Side-chain replacements in a minibinder to a helix-turn-helix transcriptional regulator

Target, from a Bacteroidota bacterium: MDIGNKIRKIREIKNITRETMAEALQMSLSGYGKIESNISKPSLNKLEEISKTLDMPLSELLTFDEQQIIINTFHKENNGNGGAGIIINETDQFDKERALYEQLIASLREQIEVLKGNKME

Starting binder, 92 residues: SEAEWARIVQTGLNGFRDHLIELAAERGWTLKSFDYNPDSSIATMIIVDENGDEDLVNVLFNFDPDKATEAEVSRRMRKAATDTVAILRAQQ

Predicted complex (target, then binder):
Amino acid sequence: MDIGNKIRKIREIKNITRETMAEALQMSLSGYGKIESNISKPSLNKLEEISKTLDMPLSELLTFDEQQIIINTFHKENNGNGGAGIIINETDQFDKERALYEQLIASLREQIEVLKGNKME
Amino acid sequence: SEAEWARIVQTGLNGFRDHLIELAAERGWTLKSFDYNPDSSIATMIIVDENGDEDLVNVLFNFDPDKATEAEVSRRMRKAATDTVAILRAQQ
Repeated sequence: MDIGNKIRKIREIKNITRETMAEALQMSLSGYGKIESNISKPSLNKLEEISKTLDMPLSELLTFDEQQIIINTFHKENNGNGGAGIIINETDQFDKERALYEQLIASLREQIEVLKGNKME
Repeated sequence: SEAEWARIVQTGLNGFRDHLIELAAERGWTLKSFDYNPDSSIATMIIVDENGDEDLVNVLFNFDPDKATEAEVSRRMRKAATDTVAILRAQQ
């Protein structure tokens, strides 16, 4: 699933309008719309801004995939906003695949840290 | 087909709602409203806790029609009702 589709689905589950996203990101509605339709590719910095606006860790946004069920709750008082949590409902088959992806993510994070150390020298 | 997929989803939604009602009743909670938007695949509901406080819940059922079986949809939607109650309990 393309990143624009992931962003759109999370925005919708959190009842955030495209207008609100565009305002929070200090961009035009049309410019934001291009991100959701995968016409425009956001930078890592823009993705971090988007994840903060959606109140969702960037790692969860990036790993969101089809076959997932997401639950978002809003308290009527809105005293903590609606960000209770996101639950991914998995099959037994998906649990196995998730373990493999977690190993891959850990390996990639380790490689990035090595590259950062090399660049500092 | 689109019509068969819509039927599969509706059957799963009925199972989700019925199971949610059962689980909520055990805690003195009630389901005040339930609505599903097939364009977004999001079910929206209001759950009233034992104190009369309302929570709005959105659930995205992000299934791939080409990959998901009817049994999988039904099973996972019922489990989502359990997860919903667990989240609401954790917020109290």

In the starting complex, the binder's third strand paired antiparallel with the target strand around Gln68 to His75. On one face of this shared sheet, binder side chains met target Lys9 and Ile13, from a helix, and Ile70. On the other, the binder's second helix lay over target Ile69, Ile71 and Thr73. All structures and binding effects described here came from computation, and none was measured.

Trial 1. A80I enlarged binder Ala80, which rested against target Ile69 from the second helix. With this replacement, the binder's hold was predicted to loosen. The isoleucine also reached target Ile71, but binder Asn62 lost its backbone hydrogen bond with target Gln68, suggesting that the added bulk disturbed the strand pairing.

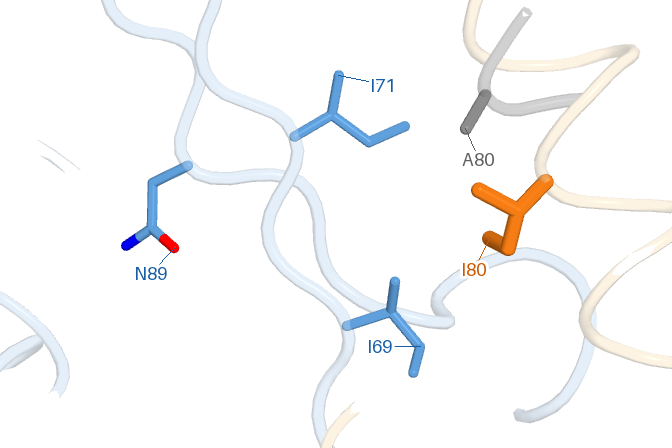
A80I beside target Ile69, Ile71 and Asn89, with the old side chain gray, the new one orange and target residues blue. Dashes in these pictures mark polar contacts in a single prediction; the text counts only contacts that most of the models share.

Trial 2. N58L and V59F altered the pairing strand, where binder Asn58 hydrogen-bonded to target Asn15 and the Ile13 backbone, and binder Val59 touched target Ile71. Together they seemed to diminish predicted affinity sharply. No reliable complex emerged. Leucine cannot form the amide's hydrogen bonds, and phenylalanine may have been too large, but the effects could not be separated.

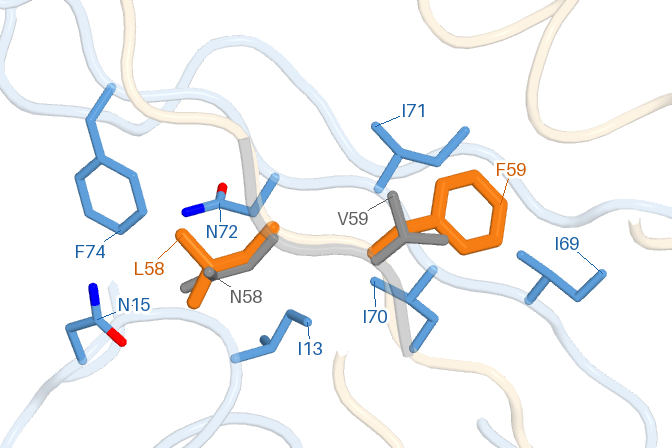
N58L and V59F, overlaid on the earlier pose, near target Ile13, Asn15 and Ile71.

Trial 3. F61Q replaced binder Phe61, whose ring lay against target Ile69. The variant performed worse than the running best in the prediction. Glutamine only grazed target Gln68, and a polar side chain was probably a poor cover for Ile69.

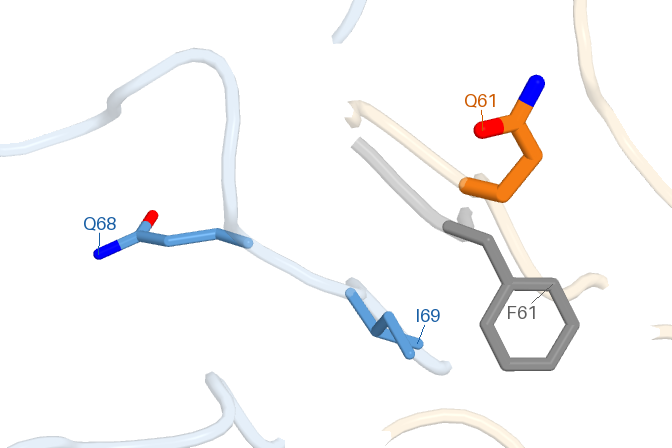
F61Q with target Gln68 and Ile69.

Trial 4. R76M changed binder Arg76, a second-helix residue hydrogen-bonded to the backbone of target Gln67. The computed outcome was a gain, and the variant became the running best. Methionine gave up that bond and settled against target Ile69, where a flexible, uncharged side chain plausibly suited the hydrophobic surface better.

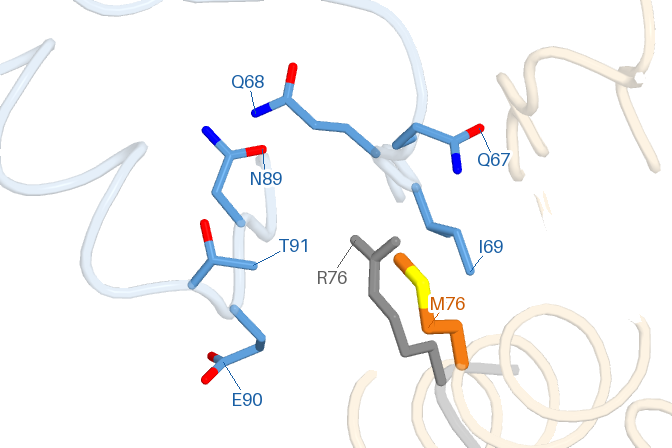
R76M with target Gln67, Gln68, Ile69 and Glu90.

Trial 5. F61P put proline in place of the binder ring covering target Ile69. In silico, it lowered affinity. Proline scarcely reached target Gln68 and Ile69, and binder Leu60 lost contact with target Phe64. Besides removing the ring, proline may have distorted the strand.

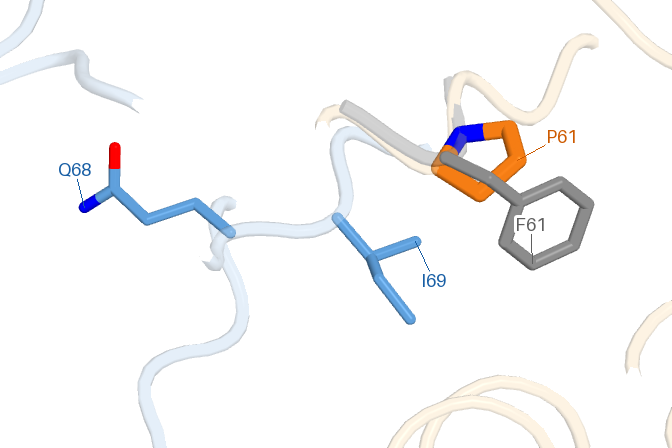
F61P with target Gln68 and Ile69.

Trial 6. L60F and M76L were combined. Binder Leu60 sat among target Ile13, Phe64 and Ile70, and binder Met76 touched target Ile69. With both present, the hold was expected to loosen greatly, and the binder could not be placed with confidence. A ring at position 60 may have crowded its neighbours, although M76L could also have contributed.

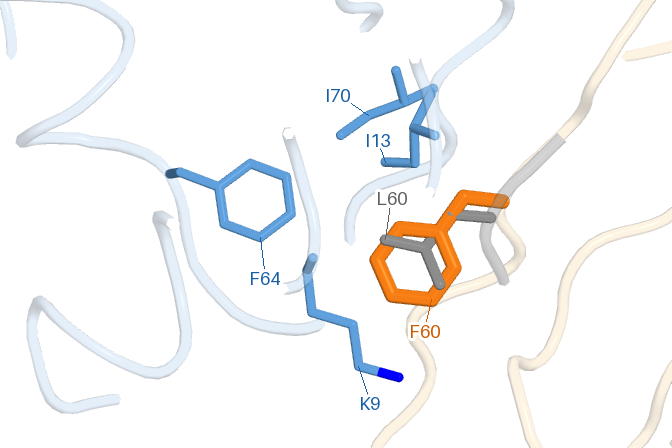
L60F with target Lys9, Ile13, Phe64 and Ile70.

Trial 7. L60I exchanged binder Leu60, which also shared backbone hydrogen bonding with target Ile70, for its isomer. This seemed to diminish computed affinity severely, leaving no dependable pose. Size and hydrophobicity were essentially unchanged, so the site probably required leucine's shape, with its branch farther from the backbone.

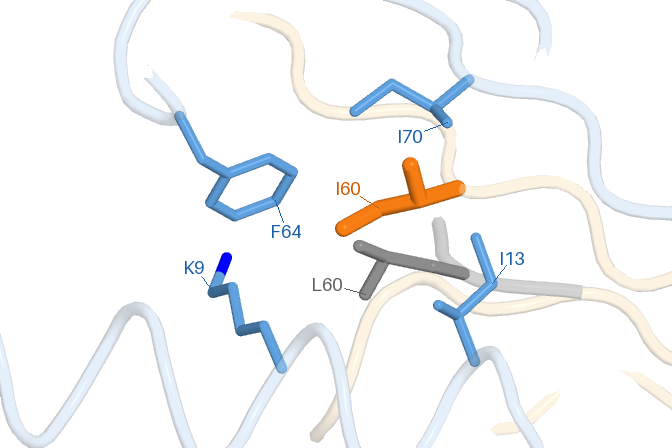
L60I with target Lys9, Ile13, Phe64 and Ile70.

Trial 8. L56I and F61Y changed binder Leu56, which paired with and leaned on target Phe74, and binder Phe61, over target Ile69. The variant was predicted to perform far worse than the running best. Isoleucine kept the Phe74 contacts and added target Lys76, whereas tyrosine hardly met Ile69. That made the tyrosine the likelier cause, though it was not tried alone.

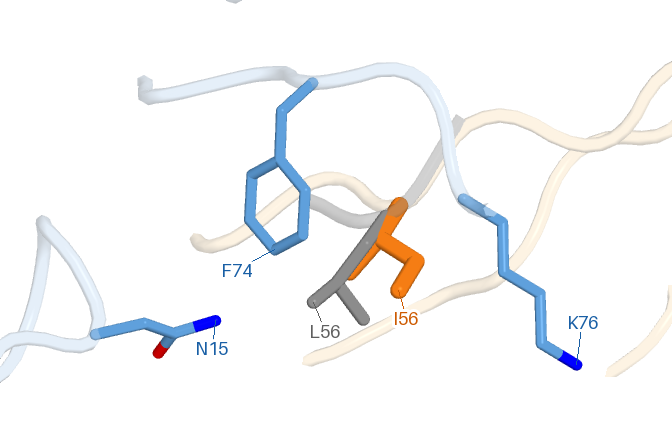
L56I with target Asn15, Phe74 and Lys76.

Trial 9. L56K placed a charge on the binder beside target Phe74, and A68L enlarged binder Ala68, a loop residue that only brushed target Gln67. Relative to the running best, the modelled outcome was a loss. Lysine retained the Phe74 contacts and leucine packed against Gln67, so the contacts did not explain the result.

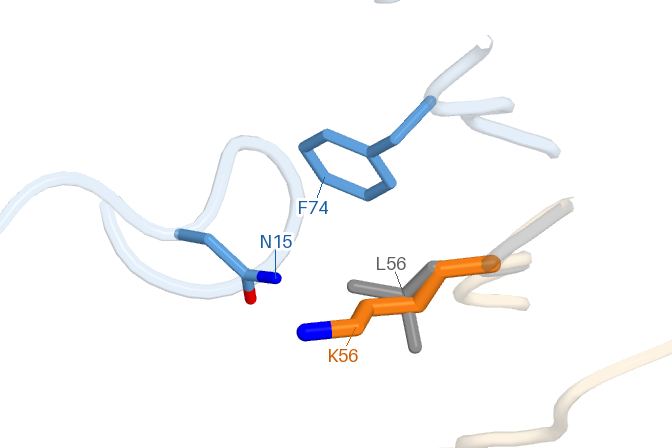
L56K with target Asn15 and Phe74, the old binder overlaid on the new pose.

Trial 10. N62L and E72A were made together. Binder Asn62 touched target Phe64 and hydrogen-bonded to the backbone of target Asp65, Gln67 and Gln68, while binder Glu72 barely reached Gln67. In silico, the pair raised affinity, and both were carried forward. Leucine kept the Gln68 pairing and packed against target Met1, Lys6 and Gln68, and binder Leu60 exchanged target Phe64 for Ile10. Ala72 merely grazed target Glu90. Added nonpolar packing may have helped, as may removing a negative charge near Glu90.

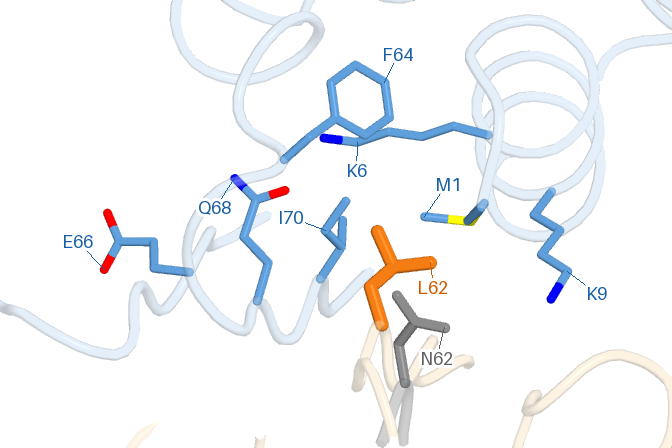
N62L with target Met1, Lys6, Phe64 and Gln68.

Trial 11. F63N and A68L altered the binder loop, where Phe63 lay against target Gln67 and Ile69, and Ala68 against Gln67. With these replacements, the predicted hold loosened drastically, and no credible pose was found. Uncovering Ile69 was a plausible cause, but A68L had also been part of the loss in trial 9.

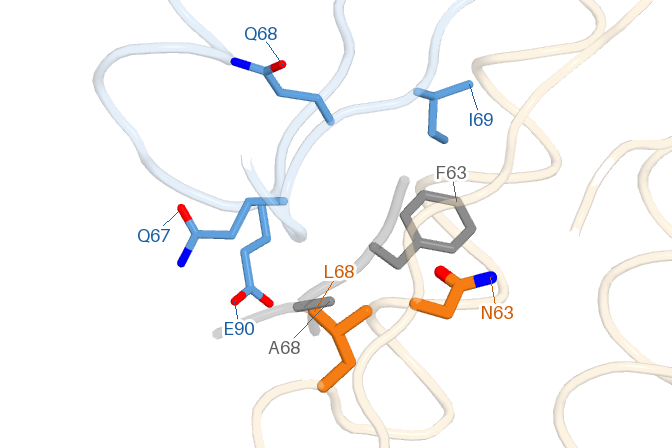
F63N and A68L with target Gln67, Gln68, Ile69 and Glu90.

Trial 12. M45I changed binder Met45, which had no steady target contact, and L62N reverted the binder leucine lying against target Met1, Lys6 and Gln68. The pair seemed to diminish modelled affinity. Asparagine recovered its earlier hydrogen bonds, but binder Leu60 lost target Ile10, and binder Asp64 approached the like-charged target Glu66. Ile45 stayed off the interface. This supported leucine at position 62, although M45I might have affected the binder's fold.

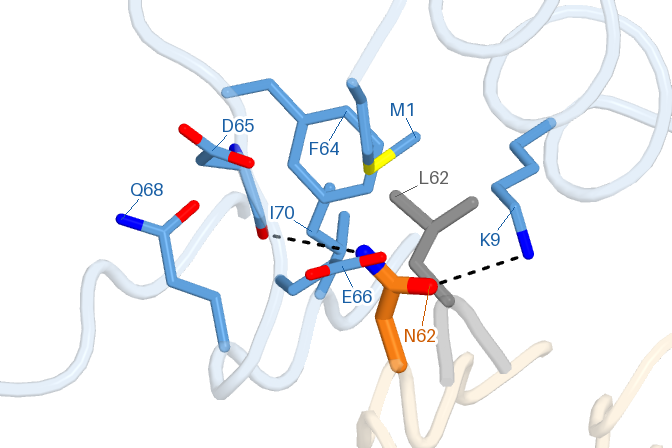
L62N with target Met1, Lys9, Phe64, Asp65 and Gln68.

Trial 13. M76I and L88F changed the second helix. Binder Met76 by then touched target Gln67 to Ile69 and Ile88 to Glu90, and binder Leu88 touched target Thr73. The variant performed far worse than the running best in the calculation. Isoleucine kept only Gln67, Ile69 and Glu90, phenylalanine found no stable partner, and backbone pairing with target Lys76 was lost. Either replacement may have unseated the helix.

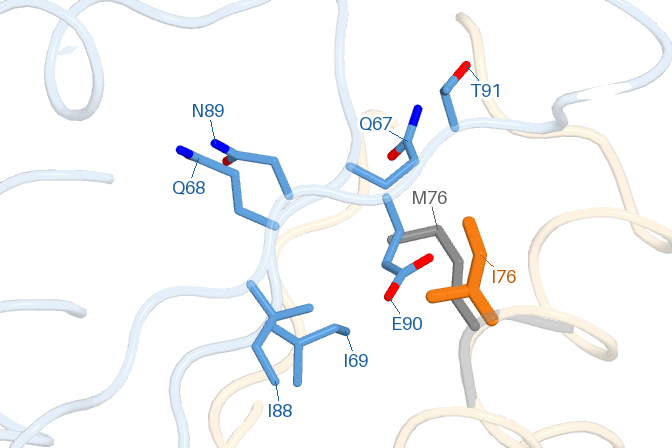
M76I with target Gln67 to Ile69 and Ile88 to Thr91.

Trial 14. F61I substituted an aliphatic side chain for binder Phe61, against target Ile69. The predicted outcome was a large loss, with no trustworthy complex. Since glutamine, proline and, in a pair, tyrosine had also fared worse, the position appeared to need the plain phenyl ring, beyond simple hydrophobicity.

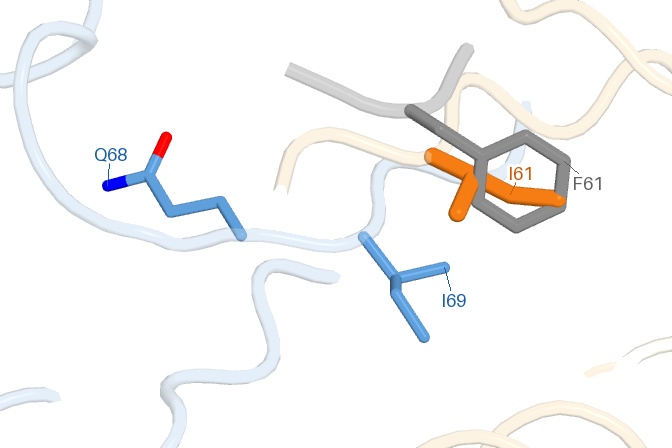
F61I with target Gln68 and Ile69.

Trial 15. D53N removed the charge of binder Asp53, which lacked steady target contacts, and D83E lengthened binder Asp83, which lay against target Ile86 and Ile88. In silico, affinity was about the same, and neither was retained. Glutamate kept both contacts and Asn53 stayed clear of the target, consistent with tolerance of these conservative changes.

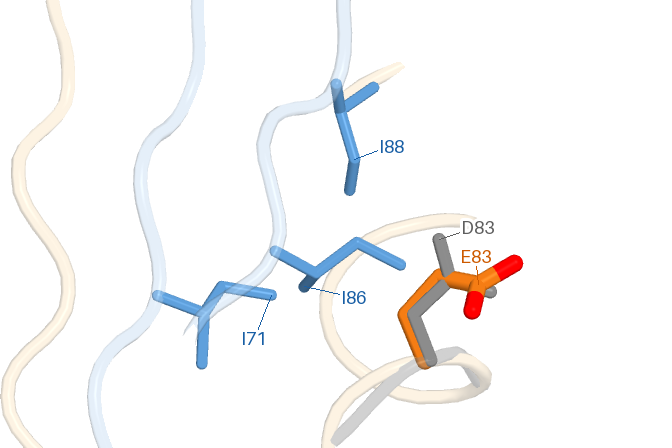
D83E with target Ile71, Ile86 and Ile88.

Trial 16. L60V shortened binder Leu60, then among target Lys9, Ile10, Ile13 and Ile70, and K79F replaced binder Lys79, which touched target Ile88. With both in place, the hold was expected to loosen markedly, and the complex could not be modelled confidently. Valine branches next to the backbone, like the isoleucine of trial 7, and may have fitted as poorly. The part played by K79F was unresolved.

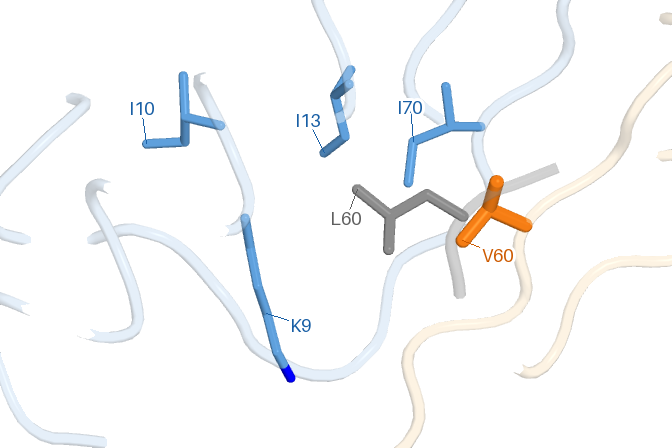
L60V with target Lys9, Ile10, Ile13 and Ile70.

Trial 17. Q91S shortened binder Gln91, which hydrogen-bonded to target Thr73. It seemed to leave predicted affinity intact and was not kept. Serine made no lasting contact, implying that this bond at the helix end contributed little.

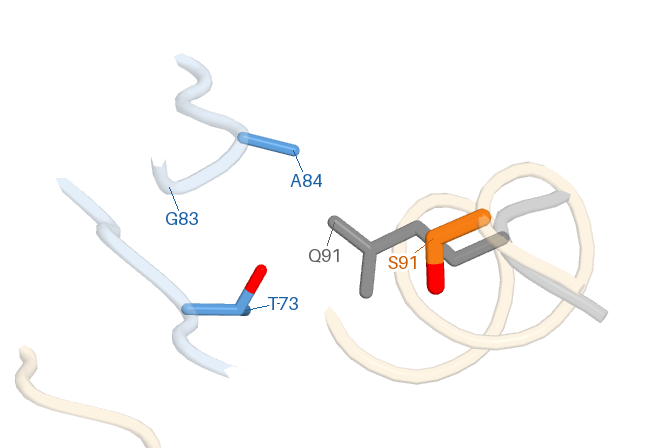
Q91S with target Thr73, Gly83 and Ala84.

Trial 18. L56W enlarged binder Leu56, beside target Phe74. The variant was computed to perform on par with the running best, which was retained. Tryptophan preserved the Phe74 packing and backbone pairing and also reached target Lys76, suggesting room for bulk but little reward for it.

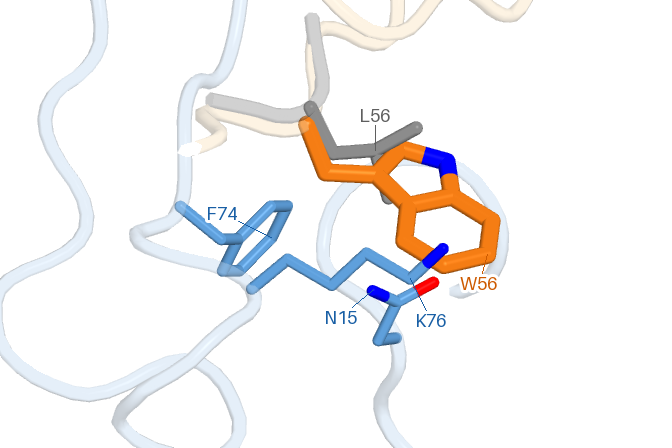
L56W with target Asn15, Phe74 and Lys76.

The overall best design came from trial 10 and carried R76M, N62L and E72A. It was predicted to bind better than the start, with a confidently modelled interface.

Final binder: SEAEWARIVQTGLNGFRDHLIELAAERGWTLKSFDYNPDSSIATMIIVDENGDEDLVNVLFLFDPDKATEAAVSRMMRKAATDTVAILRAQQ

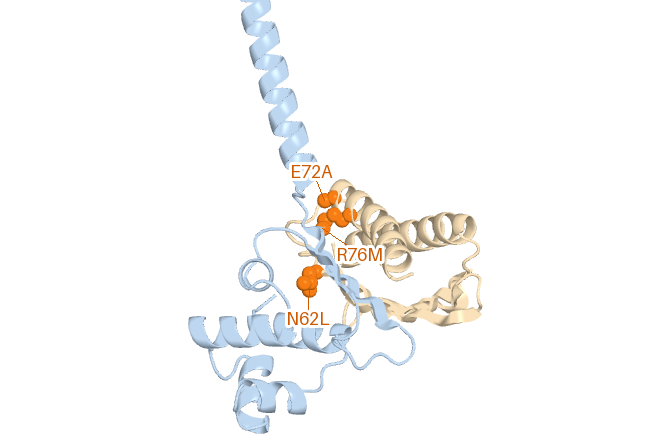
The final complex, with the target pale blue, the binder pale orange and side chains that differ from the start as orange spheres.

For this target, the predictions favored a binder strand paired along target Gln68 to Lys76, with closely fitted nonpolar side chains on both faces. Against the target's helical side, they favored binder Leu60, among target Lys9, Ile10, Ile13 and Ile70, and probably Leu62, against target Met1, Lys6 and Gln68. Around target Ile69, they favored the binder's Phe61 ring, a flexible Met76 and a small Ala80. Binder Asn58, Val59, Phe63 and Leu88 also appeared worth preserving, although each was changed only in a pair.

The predictions disfavored isoleucine at binder positions 60, 61 and 80, and glutamine or proline at 61. Valine and phenylalanine at 60 and leucine at 68 were also suspect, on evidence from paired replacements. Binder positions 53, 56, 83 and 91 offered some freedom, accepting asparagine, tryptophan, glutamate and serine, respectively, with little change in predicted binding.